The target was a RICIN domain-containing protein from Streptomyces.

Target sequence: DSAGWLKNPAPAPGRVPSGVAGKCMDVNGANDADGTAVQTWSCGDSANQYWSAYTDGTLRSLGKCLDAAGGATANGTKVQLWACHGGSNQKWEPYNGSYRNPASGRCLDVPGPPTADDTHLVLCDCNGGSNQKSPTLTTAGT

Starting binder sequence: KNYEKDDREIFFRAYKKFLKKNPELKSIEELLAKAEEFREIFLKEMKKVFKEKGFSEEDYKEQLKKFKQYTAEDLVLLGVYQYDKKKKQ

This is the structural model for those sequences.
Amino acid sequence: DSAGWLKNPAPAPGRVPSGVAGKCMDVNGANDADGTAVQTWSCGDSANQYWSAYTDGTLRSLGKCLDAAGGATANGTKVQLWACHGGSNQKWEPYNGSYRNPASGRCLDVPGPPTADDTHLVLCDCNGGSNQKSPTLTTAGT
Amino acid sequence: KNYEKDDREIFFRAYKKFLKKNPELKSIEELLAKAEEFREIFLKEMKKVFKEKGFSEEDYKEQLKKFKQYTAEDLVLLGVYQYDKKKKQ
Repeated sequence: DSAGWLKNPAPAPGRVPSGVAGKCMDVNGANDADGTAVQTWSCGDSANQYWSAYTDGTLRSLGKCLDAAGGATANGTKVQLWACHGGSNQKWEPYNGSYRNPASGRCLDVPGPPTADDTHLVLCDCNGGSNQKSPTLTTAGT
Repeated sequence: KNYEKDDREIFFRAYKKFLKKNPELKSIEELLAKAEEFREIFLKEMKKVFKEKGFSEEDYKEQLKKFKQYTAEDLVLLGVYQYDKKKKQ
């Protein structure tokens, strides 16, 4: 706006349900340290389960960005919370009911049994499976 | 300079005042609905803390530029986070 404040760059923040009922995308232990695991956890009313989709392609929680660890692109690359720096490993786009990282061509994925808590999210080839499905967040002011 | 502790104090002060002015709000969704009010309180507390600590106008402007990259809603969430974190300690 005229005072230099960011206008509607993201929708109202929201929780991101995983493809597993009752589970949400969660910053482990509500810890904002760089490298903190992003995981599945039972949905609750806590700040570390709220994510904002910014128009710059970042997904943010606790003032930091969803990040493919080390800028790696391989299947199984851990997804973590990290200070926003604009790098390609922090860009995510809605893709067939999931989130895709364009730099790797891979999708956000919940590996293993769908009912587990504390499952660290990873990059995995986009396959349209339930382990990759989550409602995408709406950007604000679009 | 490292402002992490000062940022935490600003969020803590702002969130406490926000809750005092809005005692009926219970959920994060309800708090987010009043995000612009929170941002106004946050800015006042930031200025107070910078004055109390003797930080320069240049330091204030630099930190303000940083916080202007967040939506008002994300400032609320940081307030919730910092308040809950301090209560656990």

All structures and effects on binding described here were computed, and none was tested by experiment.

## Design 1: L64I and K68Q

Binder residues L64 and K68, in helix 3, both lay against target W5, and K68 also hydrogen-bonded to the backbone of target A3. With L64I and K68Q, predicted affinity was essentially unchanged, so the starting binder remained the working design. The new side chains preserved these contacts, which probably explained the tolerance, although position 68 lost a backbone hydrogen bond to target L6.

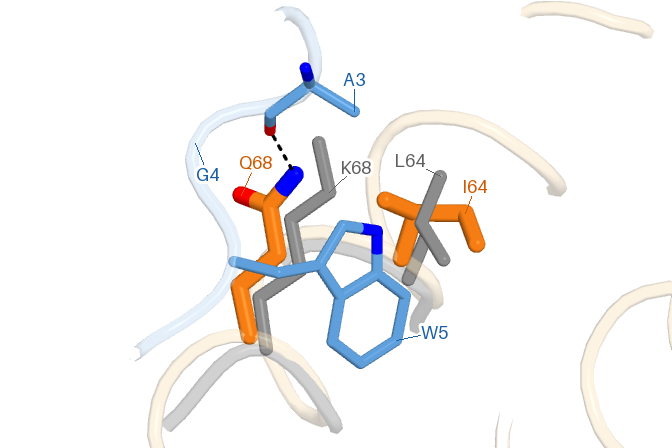
L64I and K68Q near target A3, G4 and W5, with old side chains gray, new ones orange and target residues blue. Only one of the repeated predictions is pictured each time, with dashes for its possible hydrogen bonds; some don't hold up in repeat predictions, and the text doesn't count them.

## Design 2: I28R and E36K

In binder helix 2, I28 rested against target D45, S46 and Y50 and bonded to D45 through its backbone, while E36 had no steady partner. Together, I28R and E36K were predicted to destabilize the complex and were dropped. R28 formed a salt bridge with D45 and a hydrogen bond to Y50, but the backbone bond disappeared, as did packing by binder L32, L64 and V80. The new polar contacts may not have repaid those losses, though neither mutation was tested alone.

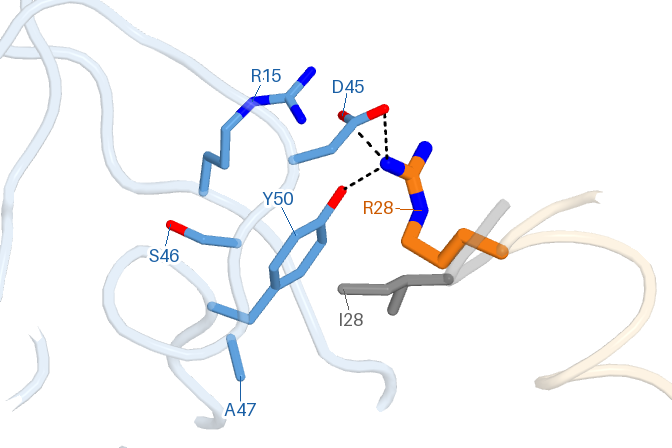
I28R beside target D45, S46, A47 and Y50.

## Design 3: D74I

Binder D74, in helix 4, hydrogen-bonded to target strand residues S52 and Y54. The modelled interaction became much weaker with D74I, which was rejected. Isoleucine still touched Y54 but could form neither bond, suggesting that these hydroxyl groups needed a polar partner.

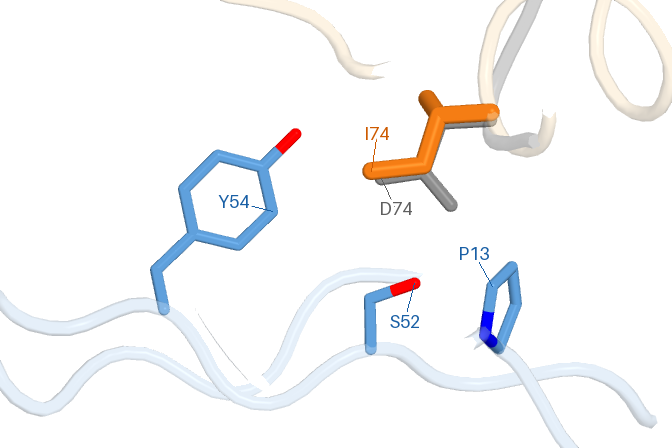
D74I with target P13, S52 and Y54.

## Design 4: T71Y

T71, in the binder loop before helix 4, only grazed target P9 and Y54. T71Y increased predicted affinity and entered the working design. The tyrosine nestled against target L6, K7, N8, P9, S52 and Y54. Its hydroxyl bonded to the backbone of target A53, and its own backbone bonded to Y54. The large ring apparently filled space that threonine had left empty, with its polar tip serving as an anchor.

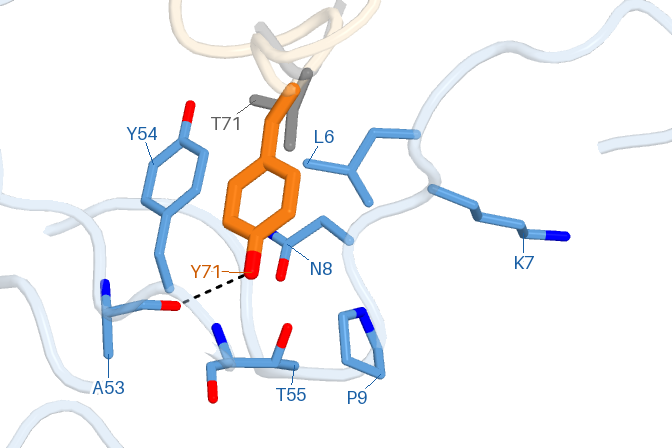
T71Y among target L6, K7, N8, P9, A53 and Y54.

## Design 5: Q69E

At the end of binder helix 3, Q69 made glancing contact with target L6, Y54 and R60. Q69E left the predicted stability of the complex about the same and was not kept. Glutamate merely brushed L6 and Y54 and formed no salt bridge with R60, so its charge seemed to go unused.

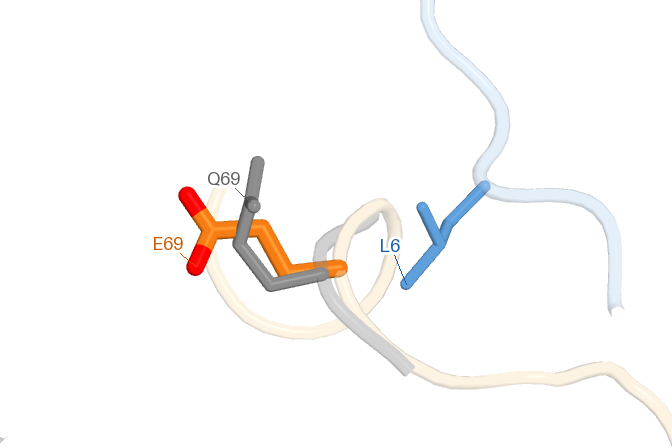
Q69E near target L6.

## Design 6: S27W and R39Q

Binder loop residue S27 lightly touched target D45, while R39 in helix 2 lay against target W5. Predicted affinity fell sharply with S27W and R39Q, and both were discarded. The binder could not be placed reliably on the target, leaving no contacts to explain the result or to separate the two mutations.

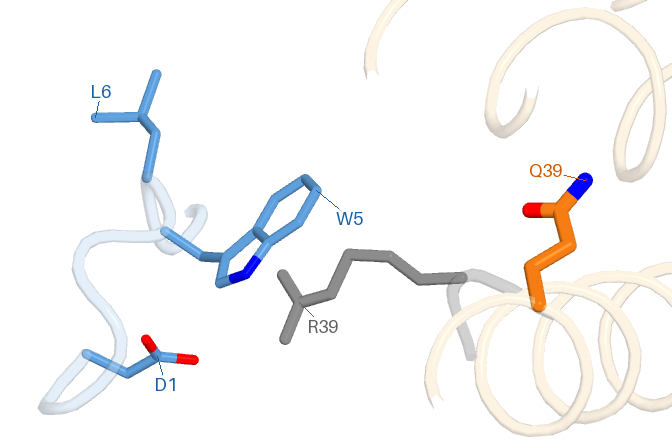
R39Q, overlaid on the working design's pose, near target D1, W5 and L6.

## Design 7: F67M

F67, in binder helix 3, made only marginal contact with target W5. After F67M, the modelled interaction was about as strong as before, and the working design kept phenylalanine. Methionine touched W5 just as lightly, consistent with an exchange of hydrophobic groups at the edge of the interface.

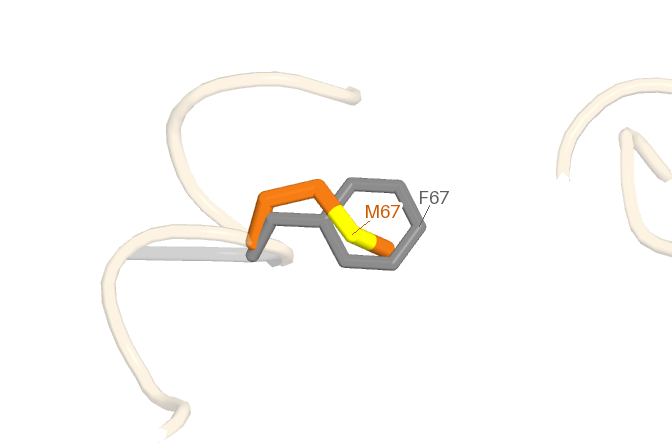
F67M, with no target residue near enough to be drawn.

## Design 8: E29K and R39L

In binder helix 2, E29 skimmed target Y50 and R39 leaned on target W5. The combination of E29K and R39L was predicted to stabilize the complex, and both joined T71Y in the working design. K29 only brushed target Y50 and A140, whereas L39 maintained the packing against W5. Binder Y70 gained hydrogen bonds to target W5 and G63, while binder K68 lost its backbone bond to target L6. Leucine may have suited the tryptophan's nonpolar face, but the gain could not be assigned to either mutation alone.

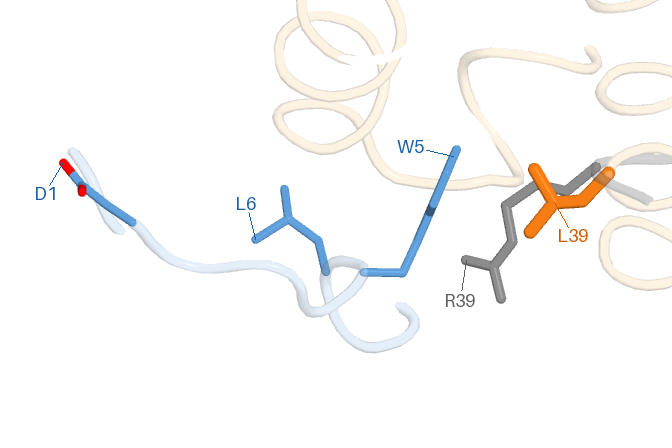
R39L beside target D1, W5 and L6.

## Design 9: R8H and L43F

Binder R8, in helix 1, had no lasting target contact, and L43, in helix 2, touched target W5. R8H with L43F made no appreciable difference to predicted affinity, so neither was retained. H8 found no partner, while F43 reached target D1 and S2 as well as W5. Contacts with a chain terminus, which is often mobile, may have been worth little.

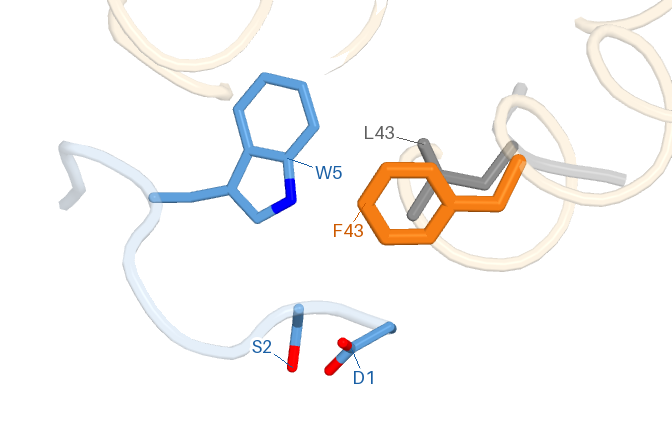
L43F with target D1, S2 and W5.

## Design 10: A72I

A72, at the start of binder helix 4, scarcely reached target W5. The modelled interaction grew stronger with A72I, which was added to the working design. Isoleucine fitted against target W5 and K7, and its backbone hydrogen-bonded to that of target L6. Several other contacts rearranged, with binder L32 reaching target P11 and binder E36 bonding to target S2. The larger hydrophobic side chain probably filled a gap beside W5 and helped the backbones pair.

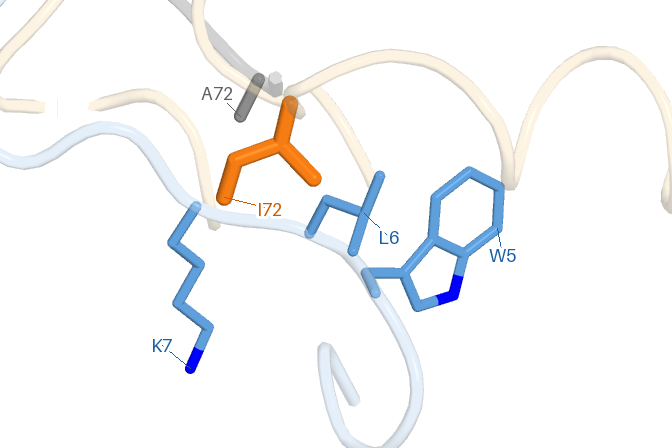
A72I next to target W5, L6 and K7.

## Design 11: L77F

Binder L77, in helix 4, sat against target A47 and Y50. Predicted affinity decreased with L77F, so leucine stayed. Phenylalanine kept both contacts and added target P11, but binder L32 lost its packing against Y50. The ring may have crowded a patch that the two leucines already filled well.

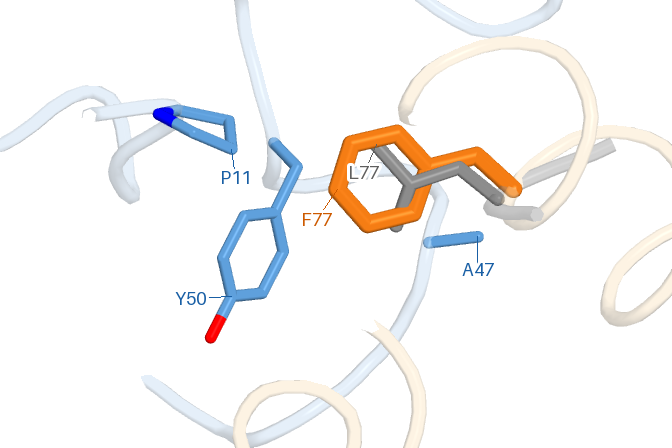
L77F among target P11, A47 and Y50.

## Design 12: K17R and Y71P

K17, in binder helix 1, made no steady target contact, whereas binder Y71 bridged target segments L6–N8 and S52–Y54. K17R and Y71P weakened the modelled interaction and were set aside. R17 remained unengaged. Proline touched only L6, N8 and Y54 and lost both of the tyrosine's hydrogen bonds, while binder Y70 lost its bond to target G63. Proline was the likelier cause, being small and lacking both a hydroxyl and a backbone NH.

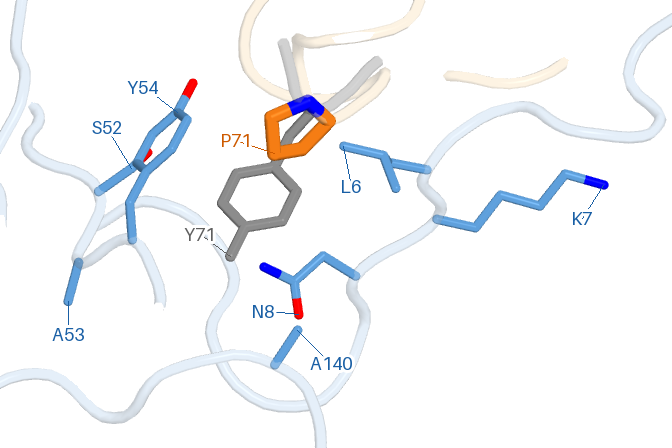
Y71P with target L6–N8 and S52–Y54.

## Design 13: K68I and D74E

Binder K68 lay against target W5, and binder D74 still bonded to target S52 and Y54. K68I with D74E was predicted to destabilize the complex greatly, and the pair was rejected. No dependable structure of the complex emerged. The longer glutamate might have misplaced the carboxylate, in keeping with the sensitivity seen with D74I, but K68I could also have contributed.

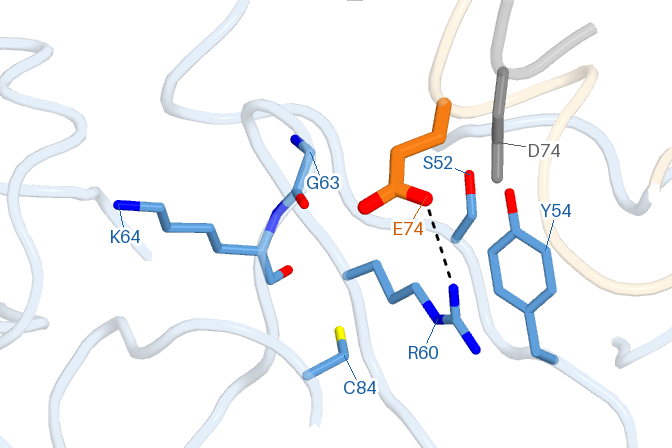
D74E near target S52, Y54, R60 and G63.

## Design 14: I72V and Y81F

In binder helix 4, I72 engaged target W5, L6 and K7. Further along, Y81 packed against target A30, D32 and L62, hydrogen-bonding to the A30 and D32 backbones and the D32 side chain. I72V and Y81F caused a large decrease in predicted affinity and were not adopted. The binder shifted, leaving V72 on target A10 and P13 and F81 just grazing target A47. Losing the tyrosine hydroxyl plausibly released an anchor, although the smaller valine may also have loosened the fit.

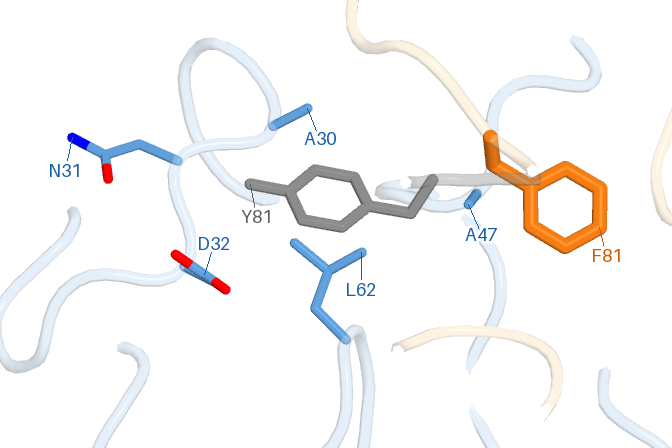
Y81F with target A30, D32, A47 and L62.

## Design 15: K5P and Y71P

Binder K5, in helix 1, lacked a steady target partner, while Y71 occupied its site between target L6–N8 and S52–Y54. With K5P and Y71P, the modelled interaction became weaker, and the working design was left unchanged. P5 made no steady contact, P71 touched only L6 and Y54, and binder Y70 lost its hold on target G63. A second loss involving Y71P pointed to the tyrosine's importance, though P5 might also have disturbed its helix.

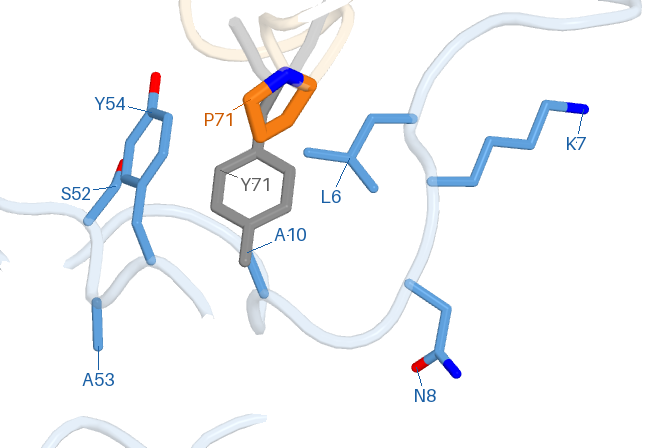
Y71P near target L6–N8, A10 and S52–Y54.

## Design 16: Y81K

Binder Y81 joined ring packing on target A30, D32 and L62 with hydrogen bonds to A30 and D32. Y81K was predicted to destabilize the complex severely and was discarded. Lysine still touched L62 and formed a salt bridge with D32, but it lost A30 and the bonds to the target backbone. A flexible charged chain apparently could not replace a hydroxyl held in place by a rigid ring.

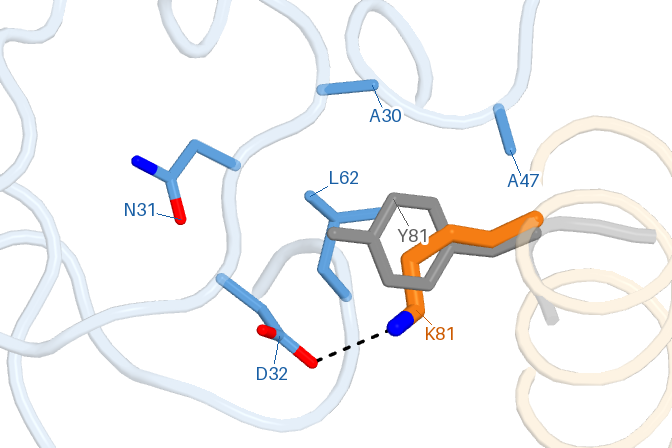
Y81K beside target A30, N31, D32 and L62.

## The final design and the target's preferences

The best binder was design 10, which carried E29K, R39L, T71Y and A72I and had a much higher predicted affinity than the starting binder.

Final binder sequence: KNYEKDDREIFFRAYKKFLKKNPELKSIKELLAKAEEFLEIFLKEMKKVFKEKGFSEEDYKEQLKKFKQYYIEDLVLLGVYQYDKKKKQ

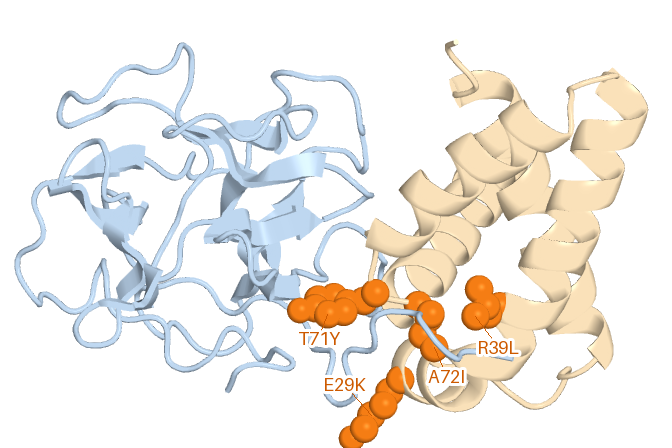
The final complex, with the target pale blue, the binder pale orange and side chains that differ from the start as orange spheres.

The predictions favored three polar anchors on the binder: tyrosine at 71 to fill the site between target L6–N8 and S52–Y54, aspartate at 74 to bond with target S52 and Y54, and tyrosine at 81 to hold target A30 and D32. They also favored well-fitted aliphatic side chains around two target rings. Binder I72, L39, L43 and L64 surrounded W5, while binder I28, L32 and L77 covered Y50.

The substitutions tried at binder positions 43, 64, 67 and 69 brought no clear predicted gain. The models disfavored isoleucine at 74, phenylalanine at 77 and lysine at 81. Proline at 71, glutamate at 74, phenylalanine at 81 and arginine at 28 also looked best avoided, though each was tried only alongside another mutation. Overall, the predictions favored filling gaps while preserving hydrogen bonds over trading those bonds for new salt bridges.